The target is the C-terminal domain of PrcB from Noviherbaspirillum humi: MPSNSSFQASQSLSGTAPVQSLPFETLDRSSYSGVEQPLLTVVRDQNGWSDLWRVHTRLITPAPSQPSVDLARQMVIGVFAGTKPNGCHGIQVREITLDQGVMTVRYQEETPGPQSMCAQALTAPSHLITTAAFAGEVRFLKQP

The starting design is a 64-residue minibinder: MSALEKLKKIAEEFARIVEARIKSASSSQVRIILRNEDGVEYEVVLEISDGDLDEIAAFLRRYR

This is the structural model for those sequences.
């Protein structure tokens, strides 16, 4: 029987992966974030989460309720595309893996093709997720 | 826009950063801790290329 607490879950879900894939849950996914610059961030305490949420939601009146996160046991990861000229842009976290003490957050940014027809409205795509707290190094890898 | 210019704009969005330091860096990413006047800390990861880390390090000397 396995002696580690990593759950053989990545083996069950994928059937083949040698790298441990970690679960995560969406806290918010929005096209209208108040974070106007591209930003990749990890939030590890309540004050940071509240301040990120405030900036993230600054353009929405009334302010939406901040999702509850137990930051003693979890952390927040945010990927923000920054301001975009149309509604065909998006961003999302695809996978989180832990390998040799380094957490890698794989995310994808959707961009329109050269012939796409898109709503002409400013957007700022974002994806906020929560996952188990990890004090070590977090890297972000943009997928094609 | 350079990584330093992105960092400056991020710092403006989160208002009144009084402390900033490099926590770690690799060939392609730097992890920076920003702290505002209320003691709130933000961990920011920036994509970097040749020369960016030196520029960022020089700029962050203002927070020493």
């Amino acid at each position: 029987m396995p002696s580690n607490s990593s759950f053989q879950a990545s083996q069950s879900l994928s059937g083949t992966a040698p790298v441990q894939s970690l679960p995560f849950e969406t806290l918010d996914r929005s096209s209208y974030s108040g974070v106007e610059q591209p930003l990749l961030t990890v939030v590890r305490d309540q004050n940071g989460w509240s301040d990120l949420w405030r900036v993230h939601t600054r353009l929405i009146t009334p302010a939406p309720s901040q999702p509850s996160v137990d930051l003693a046991r979890q952390m927040v990861i945010g990927v923000f595309a920054g301001t975009k000229p149309n509604g065909c842009h998006g961003i999302q976290v695809r996978e989180i893996t832990l390998d040799q003490g380094v957490m890698t957050v794989r995310y994808q940014e959707e961009t329109p093709g050269p012939q796409s027809m898109c709503a002409q409205a400013l957007t700022a795509p974002s994806h906020l997720i929560t996952t188990a707290a990890f004090a070590g190094e977090v890297r972000f890898l943009k997928q094609p | 826009m350079s990584a330093l210019e992105k960092l400056k704009k991020i710092a403006e969005e989160f208002a009144r950063i009084v402390e900033a330091r490099i926590k770690s860096a690799s060939s392609s990413q730097v992890r920076i801790i920003l702290r505002n006047e209320d003691g709130v800390e933000y961990e920011v990861v920036l994509e970097i290329s040749d020369g960016d880390l030196d520029e960022i390090a020089a700029f962050l000397r203002r927070y020493r």

The binder's third strand runs along the target's Leu39–Val42 strand, with backbone hydrogen bonds from binder Glu43 and Val45. Its first helix meets the target's Glu36–Gln37 loop, and binder Phe14 rests on target Leu39, Leu52 and Val55. Every structure and binding effect here is a model's prediction, plausible perhaps, but not measured. Mutations are always in the binder, and each variant is built on and compared with the reference, the best design so far.

The variant p.Lys9Gln/p.Phe14Leu/p.Glu43Asp/p.Val45Glu alters Lys9, which touches target Gln37, along with Phe14 and both strand-pairing residues. Glu43 also forms a salt bridge with target Arg44, and Val45 lies against target Phe140. Computed binding goes down, and no reliable pose emerges. A charge beside Phe140 and a smaller side chain at 14 could both weaken hydrophobic packing.

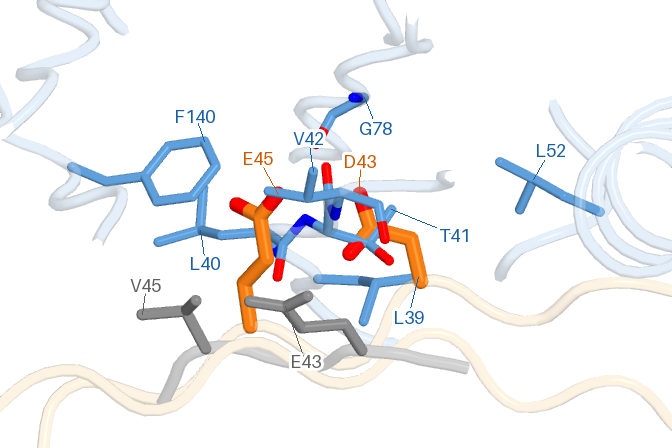
Mutations p.Glu43Asp/p.Val45Glu, overlaid on the reference pose near target Leu40, Val42 and Phe140, with old side chains gray, new ones orange and target residues blue. Dashes in these pictures mark polar contacts in a single prediction; the text counts only contacts that most of the models share.

In p.Ile10Tyr/p.Glu13Asn/p.Val44Trp/p.Val45Gly, Ile10 and Val44 start out against target Leu39, Glu13 against target Glu36 and Gln37, and Val45 in the strand pairing. This is a poorer predicted binder, with an uncertain placement. Two large aromatics may crowd Leu39, and glycine tends to destabilize strands.

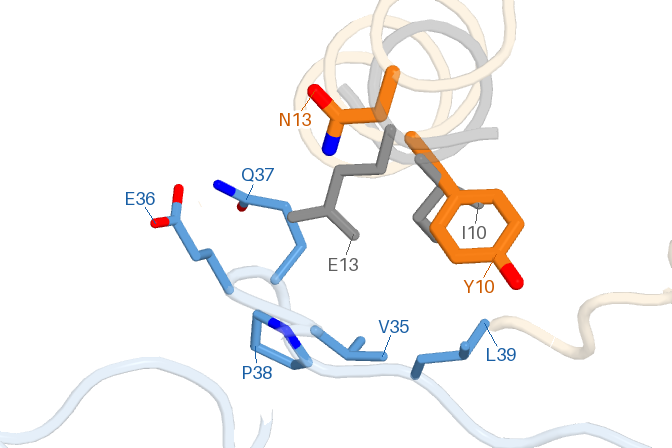
Mutations p.Ile10Tyr/p.Glu13Asn, overlaid near target Val35 to Leu39.

Next, p.Gln29Thr/p.Glu41Gln/p.Val44Gln/p.Glu47Val replaces Gln29, which hydrogen-bonds to the backbone of target Phe140, and Val44 on target Leu39. Glu41 and Glu47 only graze the target. The set is predicted to diminish binding and yields no dependable pose. Polar glutamine is probably a poor partner for Leu39, though its effect is not isolated.

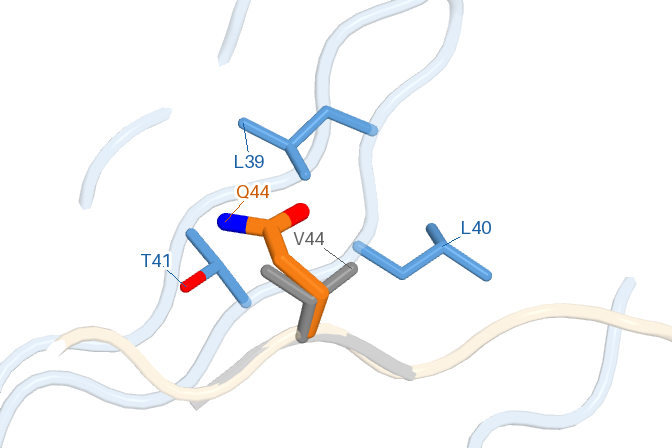
Mutation p.Val44Gln, overlaid near target Leu39, Leu40 and Thr41.

With p.Phe14Ile/p.Tyr42Leu, two aromatics change: Phe14 on the target's hydrophobic patch, and Tyr42, which hydrogen-bonds to target Asp51. Computed binding falls, and the model cannot place the binder with confidence. Isoleucine may cover the patch less fully, and leucine has no hydroxyl to offer Asp51.

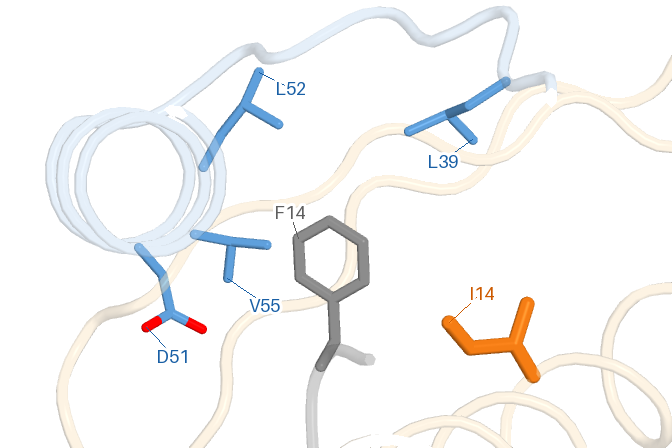
Mutation p.Phe14Ile, overlaid near target Leu39, Leu52 and Val55.

The pair p.Glu13Leu/p.Asp38Asn removes two acids. Glu13 hydrogen-bonds to the backbone of target Glu36 and Gln37 but sits near Glu36's negative charge, while Asp38 has no stable contact. Computed binding goes up sharply, and this becomes the reference. Leu13 lies against target Val35 and Gln37, Asn38 makes no lasting contact, and binder Phe14 leaves target Leu39. Trading charge repulsion for nonpolar packing is a likely reason, although Asn38 may contribute.

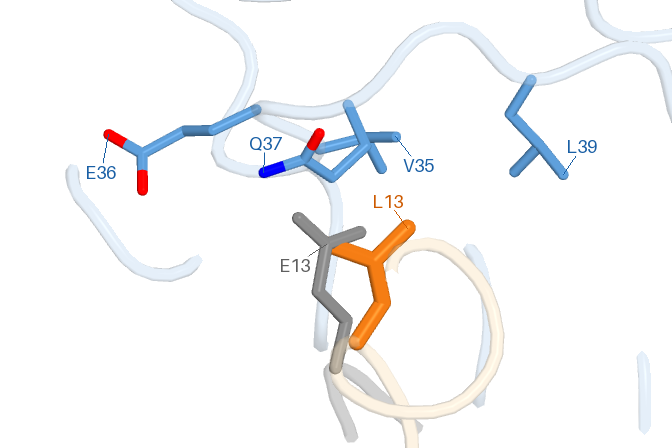
Mutation p.Glu13Leu beside target Val35, Glu36 and Gln37.

In p.Lys9Glu/p.Glu43Leu, the outgoing lysine touches target Gln37, and the glutamate contacts target Thr41, Val42 and Arg44. The result is a much poorer predicted binder without a trustworthy pose. The salt bridge cannot form, and Glu9 may bring repulsion back near target Glu36.

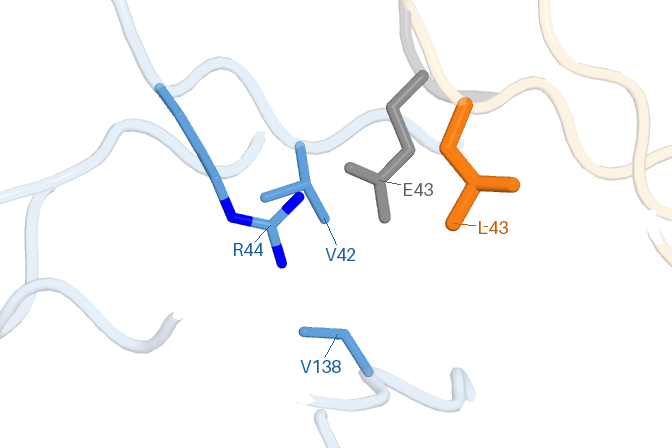
Mutation p.Glu43Leu near target Val42, Arg44 and Val138.

The variant p.Ile33Ala/p.Glu43Leu changes the same glutamate along with Ile33, which has no steady contact with the target. Computed binding drops steeply. The binder shifts so that Leu43 pairs with target Leu40 and touches target Phe140, while binder Tyr42 stops packing on target Asp51. The strand seems to slip without enough compensation, and alanine may loosen the binder's own core.

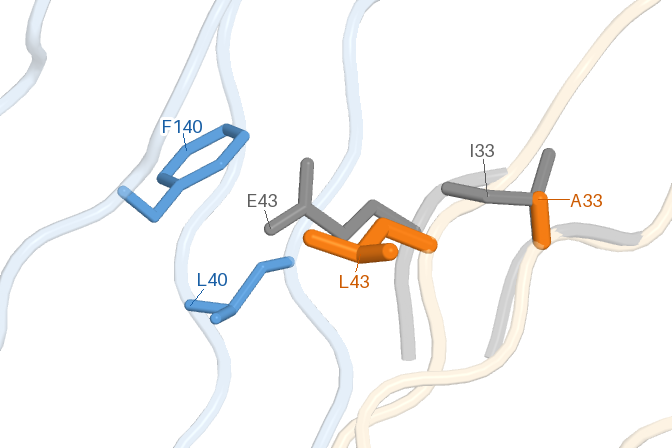
Mutations p.Ile33Ala/p.Glu43Leu near target Leu40 and Phe140, with the old binder laid onto the new pose.

The set p.Leu13Phe/p.Arg31Lys/p.Glu41Asp/p.Glu43Lys alters Leu13 on target Val35 and Gln37, the peripheral Glu41, and two residues near target Arg44: like-charged Arg31 and salt-bridged Glu43. It is predicted to diminish binding greatly, and no credible pose remains. Lys43 plausibly turns attraction to Arg44 into repulsion.

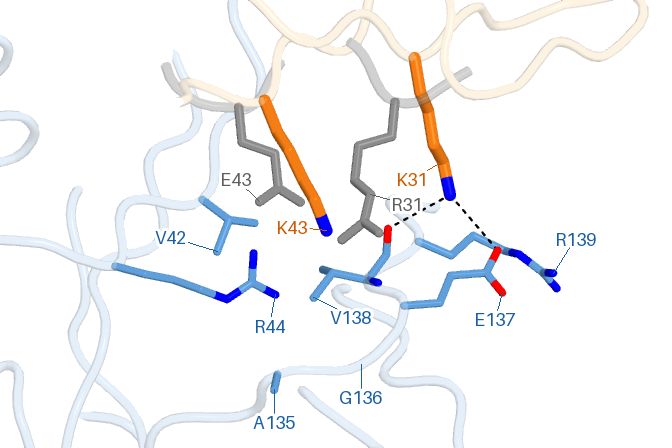
Mutations p.Arg31Lys/p.Glu43Lys near target Val42, Arg44 and Glu137.

With p.Leu13Gln/p.Gln29Arg, the starting contacts are Leu13's packing on the target loop and Gln29's bond to the backbone of target Phe140. Computed binding goes far down. In a shifted pose, Gln13 bonds to the backbone of target Gly34 and touches target Val55, while Arg29 only brushes target Lys142. Binder Glu43 loses its bond to target Thr41, so the new contacts apparently fail to repay those lost.

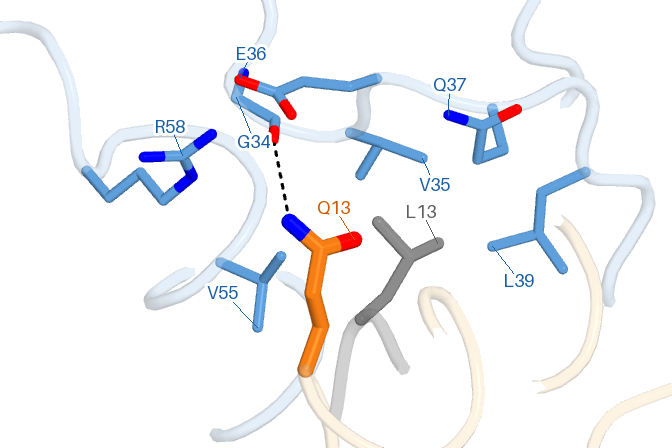
Mutation p.Leu13Gln among target Gly34, Gln37 and Val55.

The pair p.Leu13Met/p.Tyr42Ile changes that leucine and the tyrosine bonded to target Asp51. It gives a poorer predicted binder. Met13 keeps the contacts with target Val35 and Gln37, but Ile42 merely skims target Thr41. Losing the Asp51 bond with little packing in return is the likelier cause.

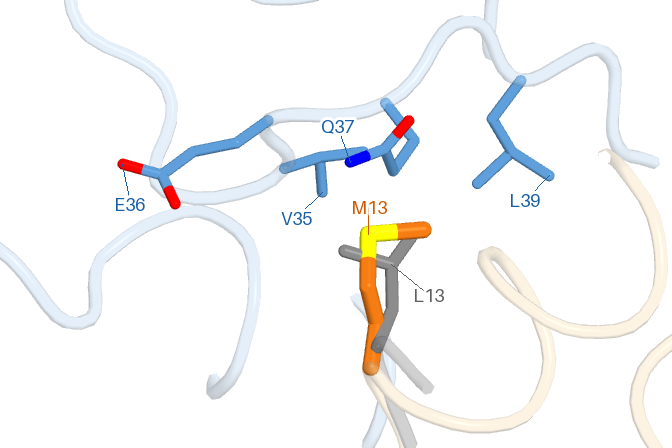
Mutation p.Leu13Met beside target Val35 and Gln37.

In p.Arg31Trp/p.Glu43Leu, both charged neighbors of target Arg44 become hydrophobic. Computed binding plunges, and the pose is unresolved. Any relief from removing Arg31's charge seems outweighed, perhaps by tryptophan's bulk or by the missing salt bridge in this background.

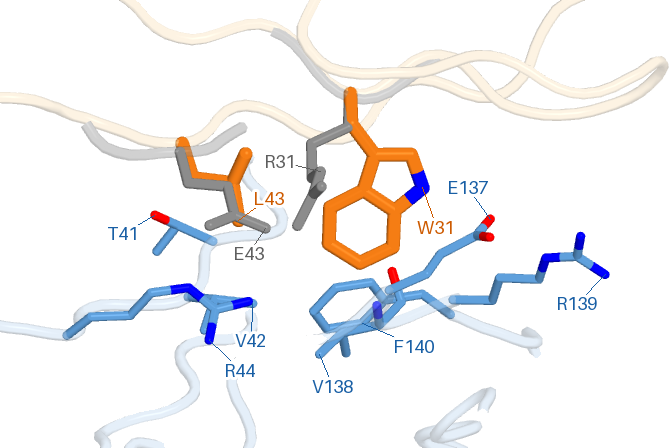
Mutations p.Arg31Trp/p.Glu43Leu, overlaid near target Val42, Arg44 and Phe140.

The variant p.Val44Leu/p.Val45Ile enlarges Val44, on target Leu39, and Val45, which pairs with target Leu40 and touches target Phe140. It is predicted to boost binding greatly and becomes the reference. Both positions keep their contacts, and Ile45 adds packing on Leu40. Binder Lys6 and Ile10 now reach target Gln37, and binder Leu13 trades target Val35 for Arg58. Slightly larger aliphatic groups probably fill the interface better while preserving the strand.

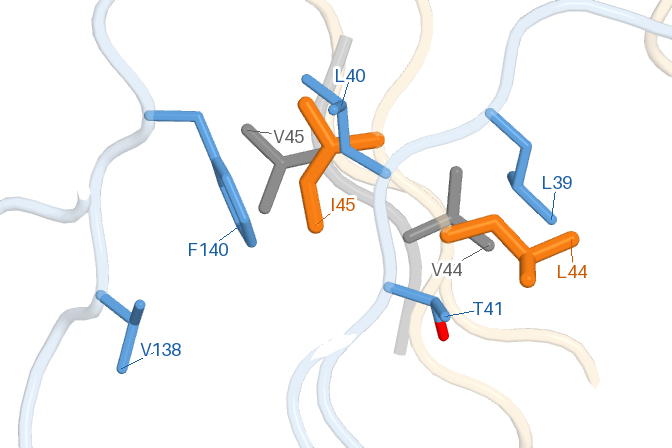
Mutations p.Val44Leu/p.Val45Ile against target Leu39, Leu40 and Phe140.

Next, p.Ile22Val/p.Tyr42Met/p.Glu43Leu/p.Ala57Glu replaces Tyr42 at target Asp51, Glu43 at target Val42 and Arg44, and two residues without stable target contacts. Computed binding goes up, making this the reference. The strand slides by two residues: Met42 lies on target Leu39, Leu43 pairs with target Leu40, and binder Glu41 takes over the Val42 pairing and the Arg44 salt bridge. Binder Lys9 gains a salt bridge with target Glu36, and Phe14 regains target Leu39. Leu43 accompanied predicted losses before, so its value seems to depend on neighbors that suit the new alignment.

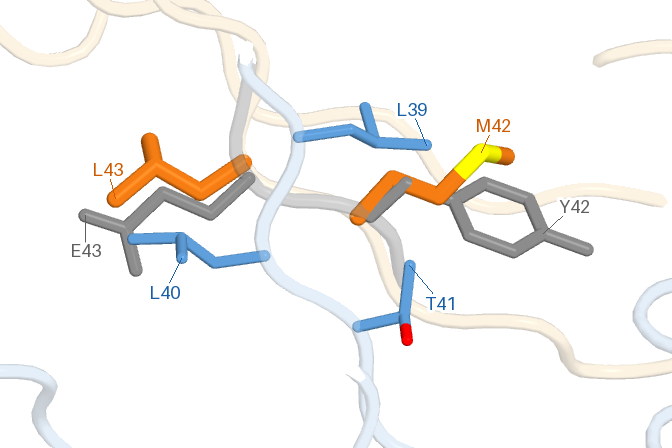
Mutations p.Tyr42Met/p.Glu43Leu near target Leu39 and Leu40, with the old binder laid onto the new pose.

The pair p.Glu41Asp/p.Leu43Phe changes the residues now paired with target Val42 and Leu40. This is a far poorer predicted binder, with no convincing placement. Aspartate may be too short for target Arg44, and phenylalanine too bulky against Leu40.

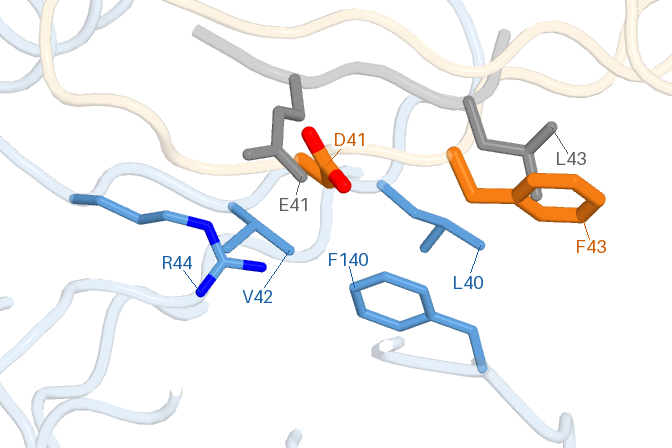
Mutations p.Glu41Asp/p.Leu43Phe, overlaid near target Leu40, Val42 and Arg44.

In p.Phe14Trp/p.Met42Leu, both original residues touch target Leu39, and Phe14 also covers target Leu52 and Val55. Computed binding falls heavily, leaving no reliable pose. Tryptophan may overfill the patch, or branched leucine may fit worse than flexible methionine.

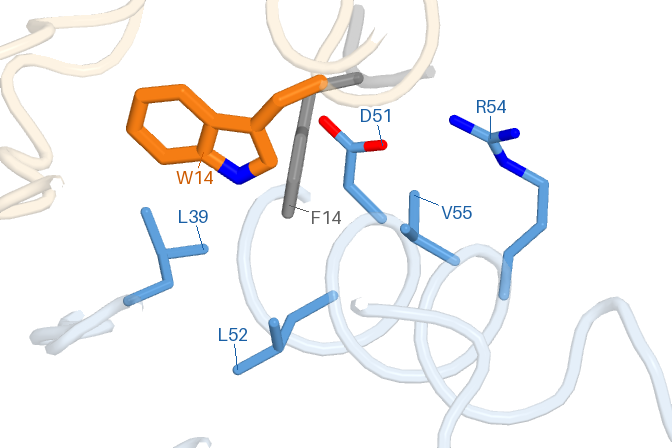
Mutation p.Phe14Trp, overlaid near target Leu39, Leu52 and Val55.

The variant p.Lys9Arg/p.Met42Leu changes the same methionine and Lys9, which sits between target Glu36 and Arg58. It is predicted to diminish binding strongly, and the binder's position is uncertain. Arginine keeps the charge, so suspicion falls on the recurring Leu42, although that mutation is never tested alone.

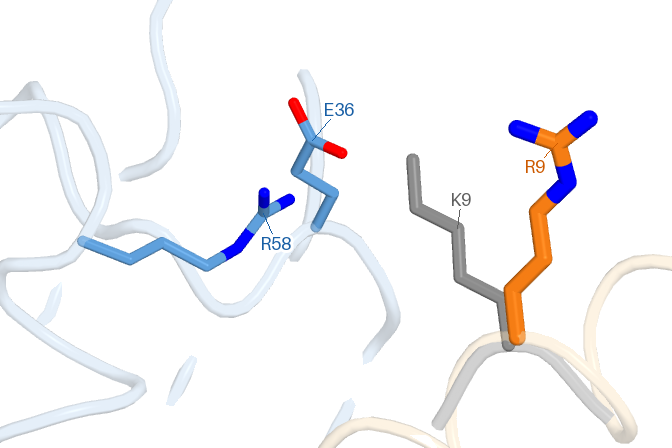
Mutation p.Lys9Arg, overlaid near target Glu36 and Arg58.

With p.Phe14Tyr/p.Leu46Met, a hydroxyl is added to the ring on the hydrophobic patch, and the leucine touching target Gln37 is replaced. Computed binding goes down. Tyr14 keeps target Leu52 and Val55 but not Leu39, Met46 has no lasting contact, and binder Ala15 and Val40 lose target Asp51. The hydroxyl may sit badly on this nonpolar surface and displace the neighboring backbone.

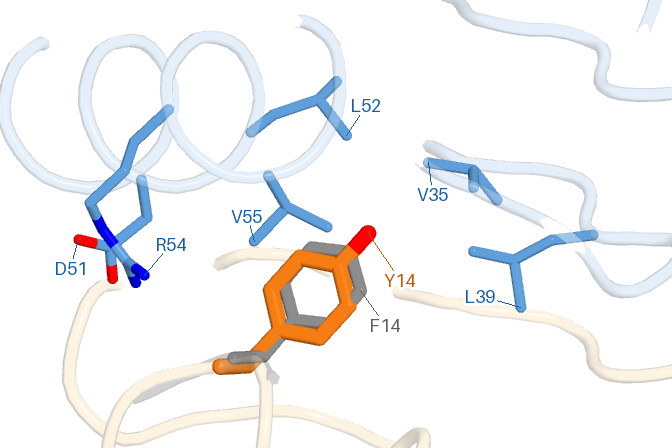
Mutation p.Phe14Tyr near target Leu39, Asp51, Leu52 and Val55.

The set p.Lys9Asp/p.Phe14Leu/p.Ala15Lys/p.Asn38Tyr alters Lys9's salt bridge, Phe14's packing and two residues hydrogen-bonded to target Asp51. Asn38 now also contacts target Asn47 and Gly48. The outcome is a much poorer predicted binder. None of the new residues holds a steady contact, and binder Asn36 and Val40 also lose Asp51. Repulsion between Asp9 and target Glu36, plus disruption around Asp51, could account for this.

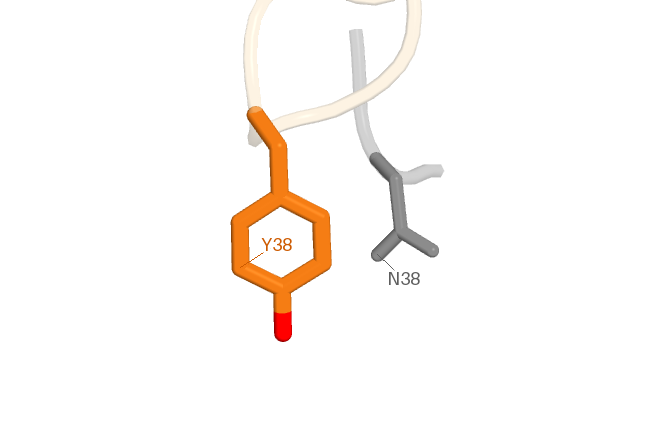
Mutation p.Asn38Tyr, with the old binder laid onto the new pose and no target residue near enough to draw.

In p.Lys6Arg/p.Leu13Tyr/p.Gly39Ile/p.Met42Gln, Lys6 starts on target Gln37, Leu13 on target Val55 and Arg58, Gly39 just within reach of target Val42, and Met42 on target Leu39. Computed binding goes down sharply. All four positions keep their contacts, Tyr13 adds a hydrogen bond to Arg58, and Gln42 also touches target Thr41. The pose shifts, however, and binder Asn38 loses its bonds to target Gly48 and Asp51. Replacing the flexible glycine next to Asn38 may distort that turn.

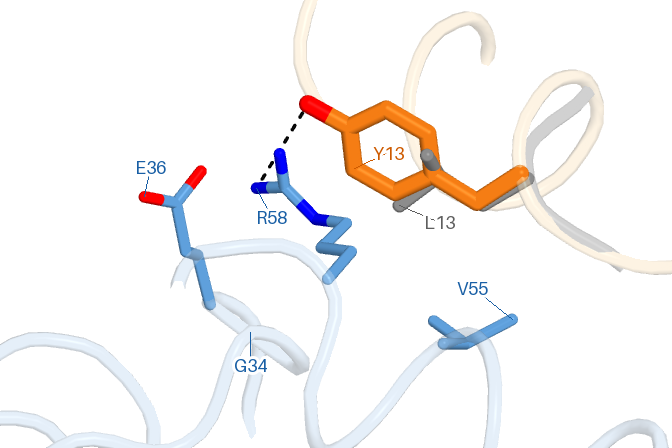
Mutation p.Leu13Tyr near target Val55 and Arg58.

The best design carries p.Glu13Leu/p.Ile22Val/p.Asp38Asn/p.Tyr42Met/p.Glu43Leu/p.Val44Leu/p.Val45Ile/p.Ala57Glu. It is a far better predicted binder than the start, with a confidently modelled interface: MSALEKLKKIAELFARIVEARVKSASSSQVRIILRNENGVEMLLILEISDGDLDEIEAFLRRYR

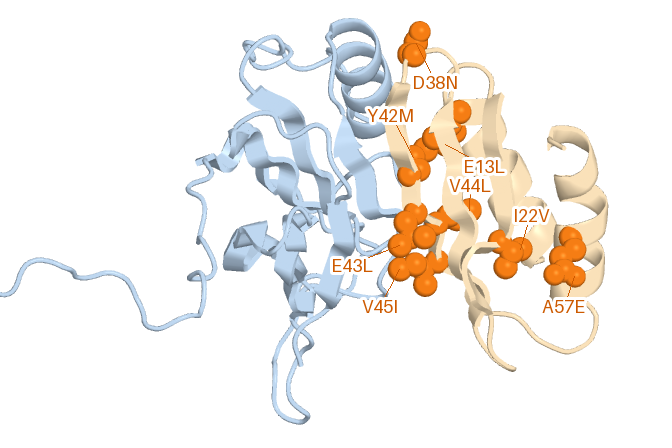
The final complex, with the target pale blue, the binder pale orange and side chains that differ from the start as orange spheres.

The predictions favor a binder strand that pairs with the target's backbone from Pro38 to Val42, through binder Ile45, Leu43 and Glu41. Positions 42 to 45 suit medium-sized nonpolar side chains, with Met42 and Leu44 on target Leu39, and Leu43 and Ile45 on target Leu40. Glutamate at 41 supplies the acid facing target Arg44.

Beside the strand, the favored binder residues are Phe14 on target Leu39, Leu52 and Val55, Leu13 on target Val55 and Arg58, and Lys9 opposite target Glu36. Binder Asn36, Asn38 and the Ala15 backbone provide hydrogen bonds to target Asp51.

Because the mutations always come in groups, the warnings are inferences. The predictions argue against acids near target Glu36, a positive charge in place of the acid facing target Arg44, and polar residues or glycine in the strand's hydrophobic stretch. They also disfavor replacing binder Phe14, putting leucine or isoleucine at 42, and adding bulk to the turn at 38 and 39.